# Designing a minibinder against NrdR

The target is the bacterial transcriptional repressor NrdR.

Target sequence: MFCPFCNHRDSRVLESRLTGEKSVRRRRQCEQCDKRFTTYERVEIVQFLVVKRSGSREPYMREKLRAGLTRAVSKTKITAEQIDDLVDSLENELASLGKREVPSTLLGEFALARLRNLDEVAYVRFACVYRQFRSIEDFIVELNTLKDTKTLLSHTEAEEATVSSA

Starting binder: QDDDLSDLIRDLAKRLLAAREEDDEDEEVEEIEEIIEMLFESEENPEAAAEFLLALSLADFGDANVRFYIEKDGDGPKFSIEIEYKEEVV

Backbone model:
Amino acid sequence: MFCPFCNHRDSRVLESRLTGEKSVRRRRQCEQCDKRFTTYERVEIVQFLVVKRSGSREPYMREKLRAGLTRAVSKTKITAEQIDDLVDSLENELASLGKREVPSTLLGEFALARLRNLDEVAYVRFACVYRQFRSIEDFIVELNTLKDTKTLLSHTEAEEATVSSA
Amino acid sequence: QDDDLSDLIRDLAKRLLAAREEDDEDEEVEEIEEIIEMLFESEENPEAAAEFLLALSLADFGDANVRFYIEKDGDGPKFSIEIEYKEEVV
Repeated sequence: MFCPFCNHRDSRVLESRLTGEKSVRRRRQCEQCDKRFTTYERVEIVQFLVVKRSGSREPYMREKLRAGLTRAVSKTKITAEQIDDLVDSLENELASLGKREVPSTLLGEFALARLRNLDEVAYVRFACVYRQFRSIEDFIVELNTLKDTKTLLSHTEAEEATVSSA
Repeated sequence: QDDDLSDLIRDLAKRLLAAREEDDEDEEVEEIEEIIEMLFESEENPEAAAEFLLALSLADFGDANVRFYIEKDGDGPKFSIEIEYKEEVV
């Protein structure tokens, strides 16, 4: 990293601290001009291509995913911090796969799984845009899956409450 | 079973409509409420209600062009939508 004032390449680190889950903020001093400046360092997740439904490929772009999620949660109580945490969690899972190419369908599934736990309306809105339902029958299958999960969760909570009481 | 699906669709549609009421004009909200009542009074047509929910879910995104038509005829209300998806969100 070069000095923004005199373009010298060497600086010493005066302070380091974590900023968010994946970033390190560093306060630096240029070894040539002594001016101080701040840099942010983030681990670059191995670049991978997203394989679109058309078969075309494009680089994964965090901001594209984040923007879609932000629109899905519009007018809900979900905060920007919760969206950033969701995307961080999703990116960690993607990195653990170690793949160079990932289908857009898999990215969407990771996002939907996390939205399901936050807000059902946001989940449905994102699912509609993301899955690009080609038939109403496929959408009905999705709604039935949501209904069945809701019923299963309700039974599990009741069973856990009963065990806890006993 | 079909009643449980209809209840879910109705609940989701009403929650989506409530989110719109803060920003939208009263006349648009009234039209949407009338469409909801018409679809769920039919009892027989969970597919039409699901199509409406899909259209409502997509309408606020800008990631799809949504056009929909509602016709009343002798066999009851018919609902159809035309969706053109833009770029994938992921």

All structures and outcomes here are computed predictions about the interface, not measurements.

## The third helix and the tail

Round 1. What does F61M, in the binder's third helix, do to the starting design?

Result: It is predicted to boost binding greatly and becomes the current lead. Methionine keeps phenylalanine's contacts with target R71, A72, R125 and V129, and its backbone gains a hydrogen bond to R71. A flexible side chain may settle here more easily than a rigid ring.

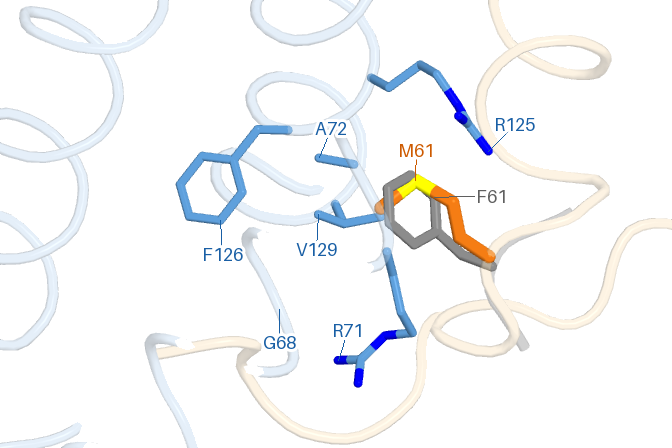
F61M, with the old side chain gray, the new one orange and target residues, including R71, R125 and V129, blue. Here and below, any dashes link polar atoms that lie close in one sampled model; the text goes by what most predictions agree on, which may be fewer bonds.

Round 2. How does A19L+I70V+E88D fare?

Result: Predicted binding gets a boost, making this the current lead. L19 touches target K75, as alanine did, while position 70 stays off the interface. The shorter D88 gives up target R53 and S104 but hydrogen-bonds to Q132. Binder D60 also gains a salt bridge to target R125. The credit cannot be assigned to any one mutation.

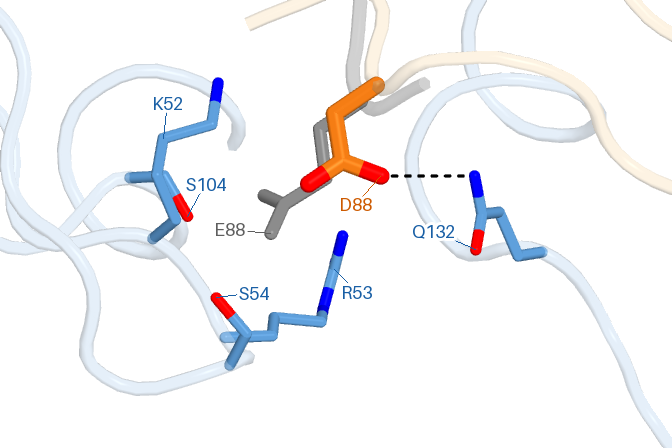
E88D beside target K52, R53 and Q132.

Round 3. What about L54I+Y85L, in the third helix and second strand?

Result: The pair is predicted to diminish binding sharply and is dropped. I54 still meets target C128 and F139. L85, however, loses tyrosine's contacts with target Q132 and F133, including a hydrogen bond to the F133 backbone that leucine's side chain cannot make. That loss is the likelier cause.

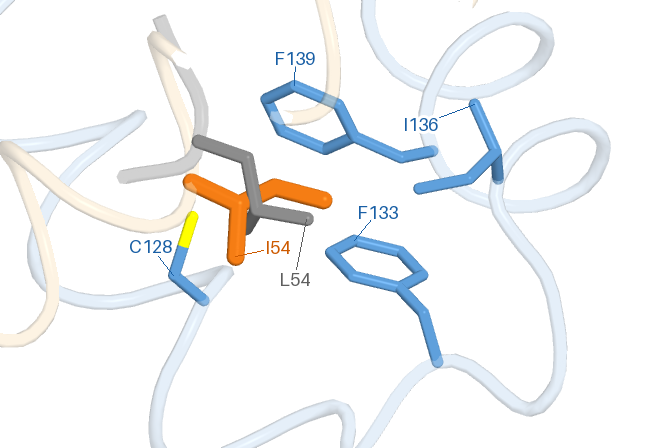
L54I with target C128 and F139.

## Where the helices meet the target

Round 4. Does L5I+S57D change anything?

Result: Modelled binding diminishes, so the current lead stays. In the first helix, I5 keeps target L143 and adds N144. D57 forms a salt bridge with target R125 but loses serine's close fit against R125 and C128. A charge may be poorly suited to this snug spot.

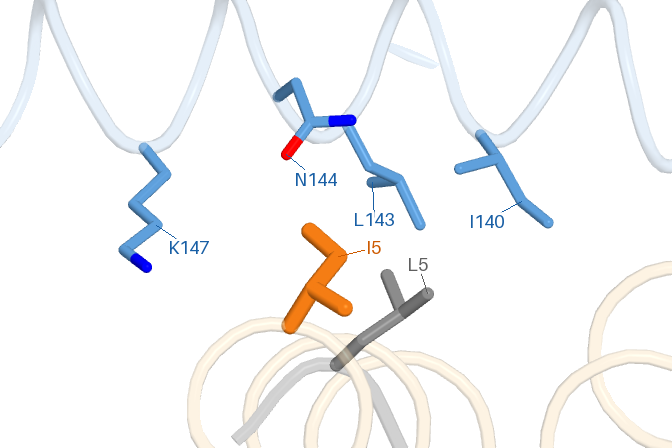
L5I near target L143 and N144.

Round 5. What follows from Q1R+L58F?

Result: Binding is predicted to diminish greatly, and both mutations are discarded. Binder position 1 loses its backbone hydrogen bond to target K147. F58 retains target C128 but not V129, suggesting that the ring fits this nonpolar patch less well than leucine.

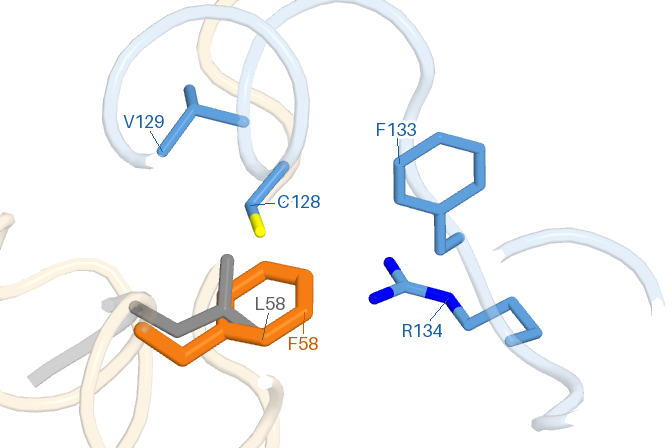
L58F beside target C128 and V129.

Round 6. How does the current lead respond to D4E+L16Q+Y85N?

Result: The trio diminishes predicted binding and is set aside. E4 only grazes target K147, and polar Q16 keeps target V121 but loses R125. N85 makes no lasting contact, again giving up tyrosine's hold on target Q132 and F133.

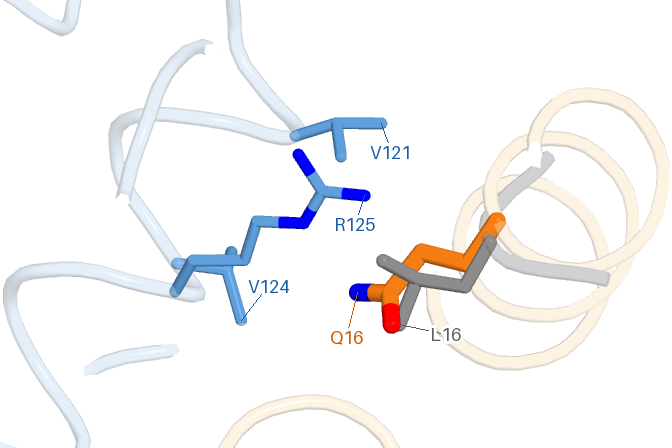
L16Q with target V121, V124 and R125.

Round 7. And E51R+L54N+D88Q?

Result: A large drop in binding is predicted, and the current lead stands. The binder cannot be placed reliably, so its new contacts are unknown. Putting polar asparagine where leucine covered target C128 and F139 is one plausible cost.

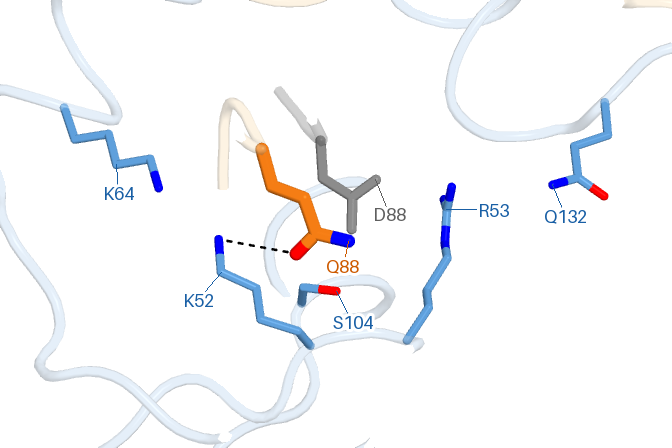
D88Q with target K52, K64 and Q132.

## Around the edges

Round 8. What happens with D23Y+Y85H?

Result: This pair is expected to diminish binding and is not kept. Y23 still touches target K75, but without aspartate's salt bridge. H85 preserves the contact with target Q132 and the hydrogen bond to the F133 backbone, yet no longer rests against F133. Either loss could matter.

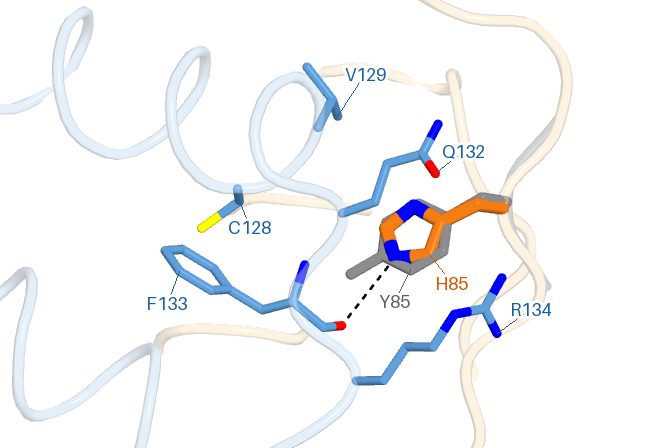
Y85H near target Q132 and F133.

Round 9. What does D60A, in the third helix, do alone?

Result: Predicted binding is essentially unchanged, as is the current lead. Alanine still touches target R125 but cannot form a salt bridge. That charge pair therefore seems dispensable, perhaps because water competes for both partners.

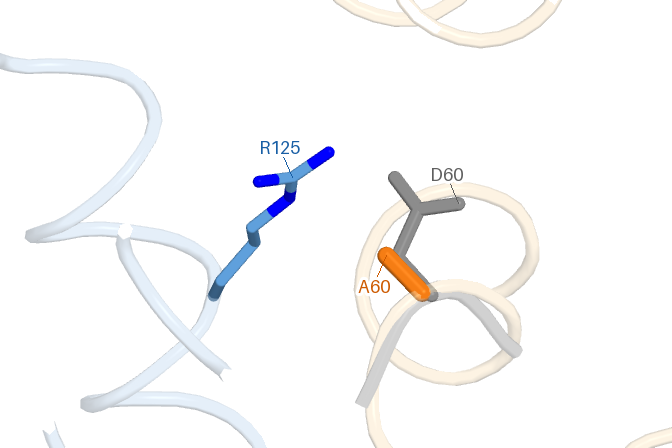
D60A beside target R125.

Round 10. Where does R15Q+E47K+D60N leave the design?

Result: Computed binding holds about level, and the mutations are not carried forward. K47 turns a repulsion with target E137 into a salt bridge. Meanwhile Q15 loses the bridge to target E120, and N60 lets go of target R125. These effects may cancel, or each may be small.

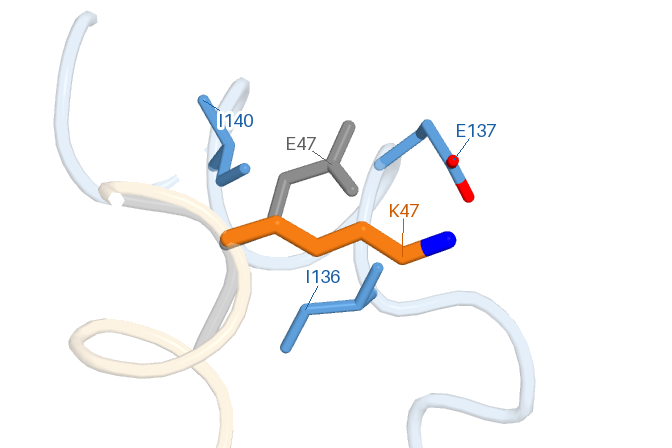
E47K with target I136, E137 and I140.

Round 11. What is the effect of L5H+D60E+D88N?

Result: The combination is predicted to diminish binding severely and is rejected. No trustworthy bound arrangement emerges. H5 puts a polar ring where leucine met target L143, and N88 removes a negative charge near target K52, but neither explanation can be checked.

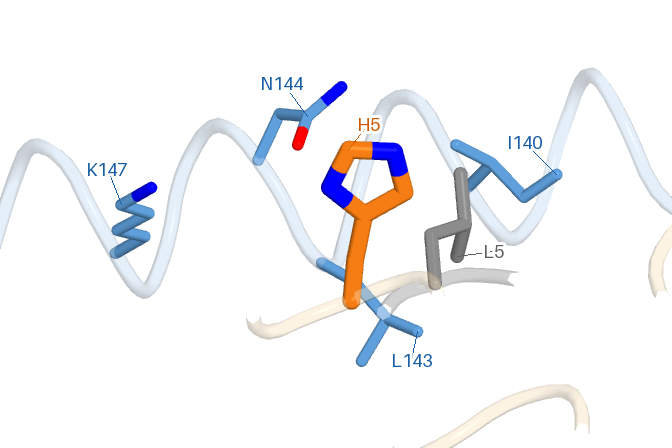
L5H near target L143 and N144.

Round 12. How about L19F+L53V+E87D?

Result: Expected binding diminishes, leaving the current lead in place. F19 reaches beyond target K75 to T76, V121 and R125, while the shorter V53 keeps target F139 but loses L143. Position 87 still only brushes target Q132. Broader contact at the edge may not repay lost hydrophobic packing in the middle.

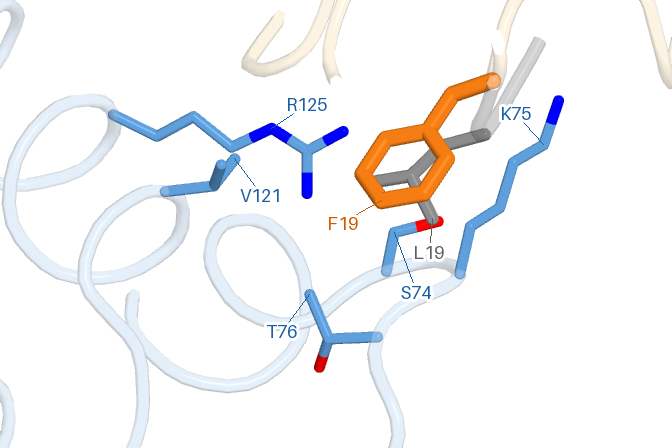
L19F among target K75, T76, V121 and R125.

## The helical scaffold and the chain's tip

Round 13. What comes of E33R+P46I, in the second and third helices?

Result: Together they are predicted to boost binding, and this becomes the current lead. Neither position steadily touches the target before or after, and binder D88 loses its backbone hydrogen bond to target K64. The contacts do not explain the gain. An effect on the binder's own fold is possible, since proline influences helix geometry.

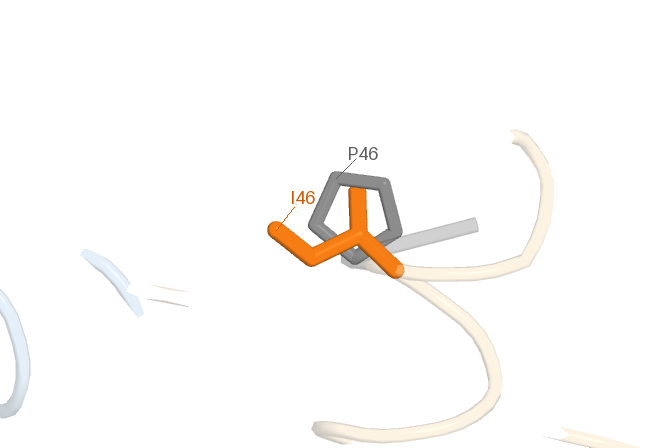
P46I, with no target residue close enough to be drawn.

Round 14. Does V90L, at the binder's C-terminus, matter?

Result: The prediction shows no real change in binding, so valine stays. Leucine keeps the backbone hydrogen bond to target K52 and the contact with Y130, trading S104 for L107 and F126. This site appears to accept either side chain.

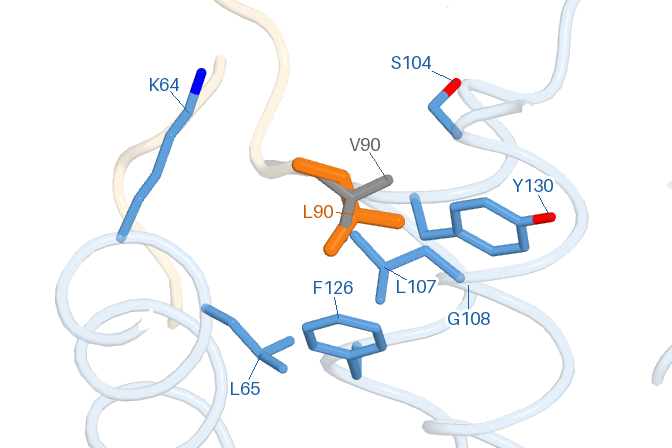
V90L with target S104, L107, F126 and Y130.

Round 15. What does L19Y+M61W+V90I do?

Result: Predicted binding diminishes steeply, and the mutations are dropped. Y19 adds a hydrogen bond to target D119, and I90 makes the same contacts as L90 did. W61 reaches target G68 but loses the backbone hydrogen bond to R71. Because methionine also outdid phenylalanine, this bulky ring is the leading suspect, though it is not tested alone.

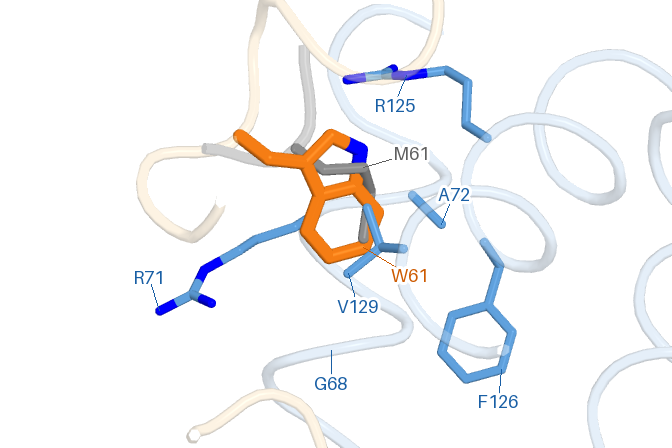
M61W among target G68, R71, R125 and V129.

## What NrdR wants from a binder

The best design comes from round 13. It carries A19L+E33R+P46I+F61M+I70V+E88D and is predicted to bind far better than the start.

Final binder: QDDDLSDLIRDLAKRLLALREEDDEDEEVEEIREIIEMLFESEENIEAAAEFLLALSLADMGDANVRFYVEKDGDGPKFSIEIEYKEDVV

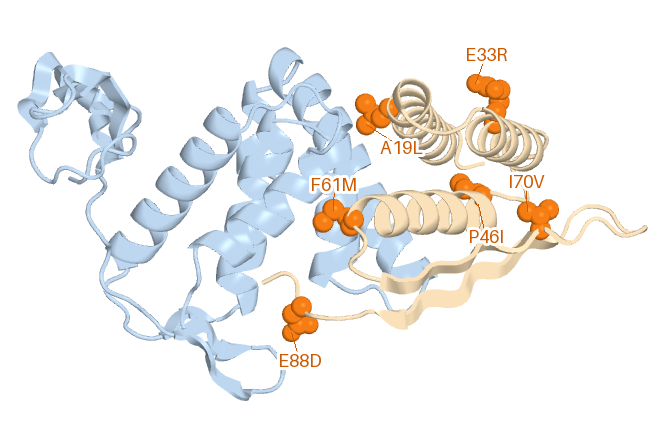
The final complex, with the target pale blue, the binder pale orange and side chains that differ from the start as orange spheres.

The predictions favor an aliphatic core. Binder L5 and L53 cover target L143, L16 meets target V121, and L54 and L58 lie over target C128, V129 and F139, with small, neutral S57 alongside. The clearest single preference is flexible methionine at binder position 61, against target R71, A72, R125 and V129.

Beyond the helices, the predictions favor tyrosine at binder position 85, by target Q132 and F133, and aspartate at 88, near target K52. Valine or leucine suits position 90, beside target Y130. The improved scaffold also holds R33 and I46, away from the interface.

They disfavor polar or shortened side chains in the core, aromatic rings at binder positions 19, 58 and 61, and replacing Y85, although most of this evidence comes from combined mutations. Extra salt bridges bring no predicted gain in these rounds and appear to be no substitute for a close fit.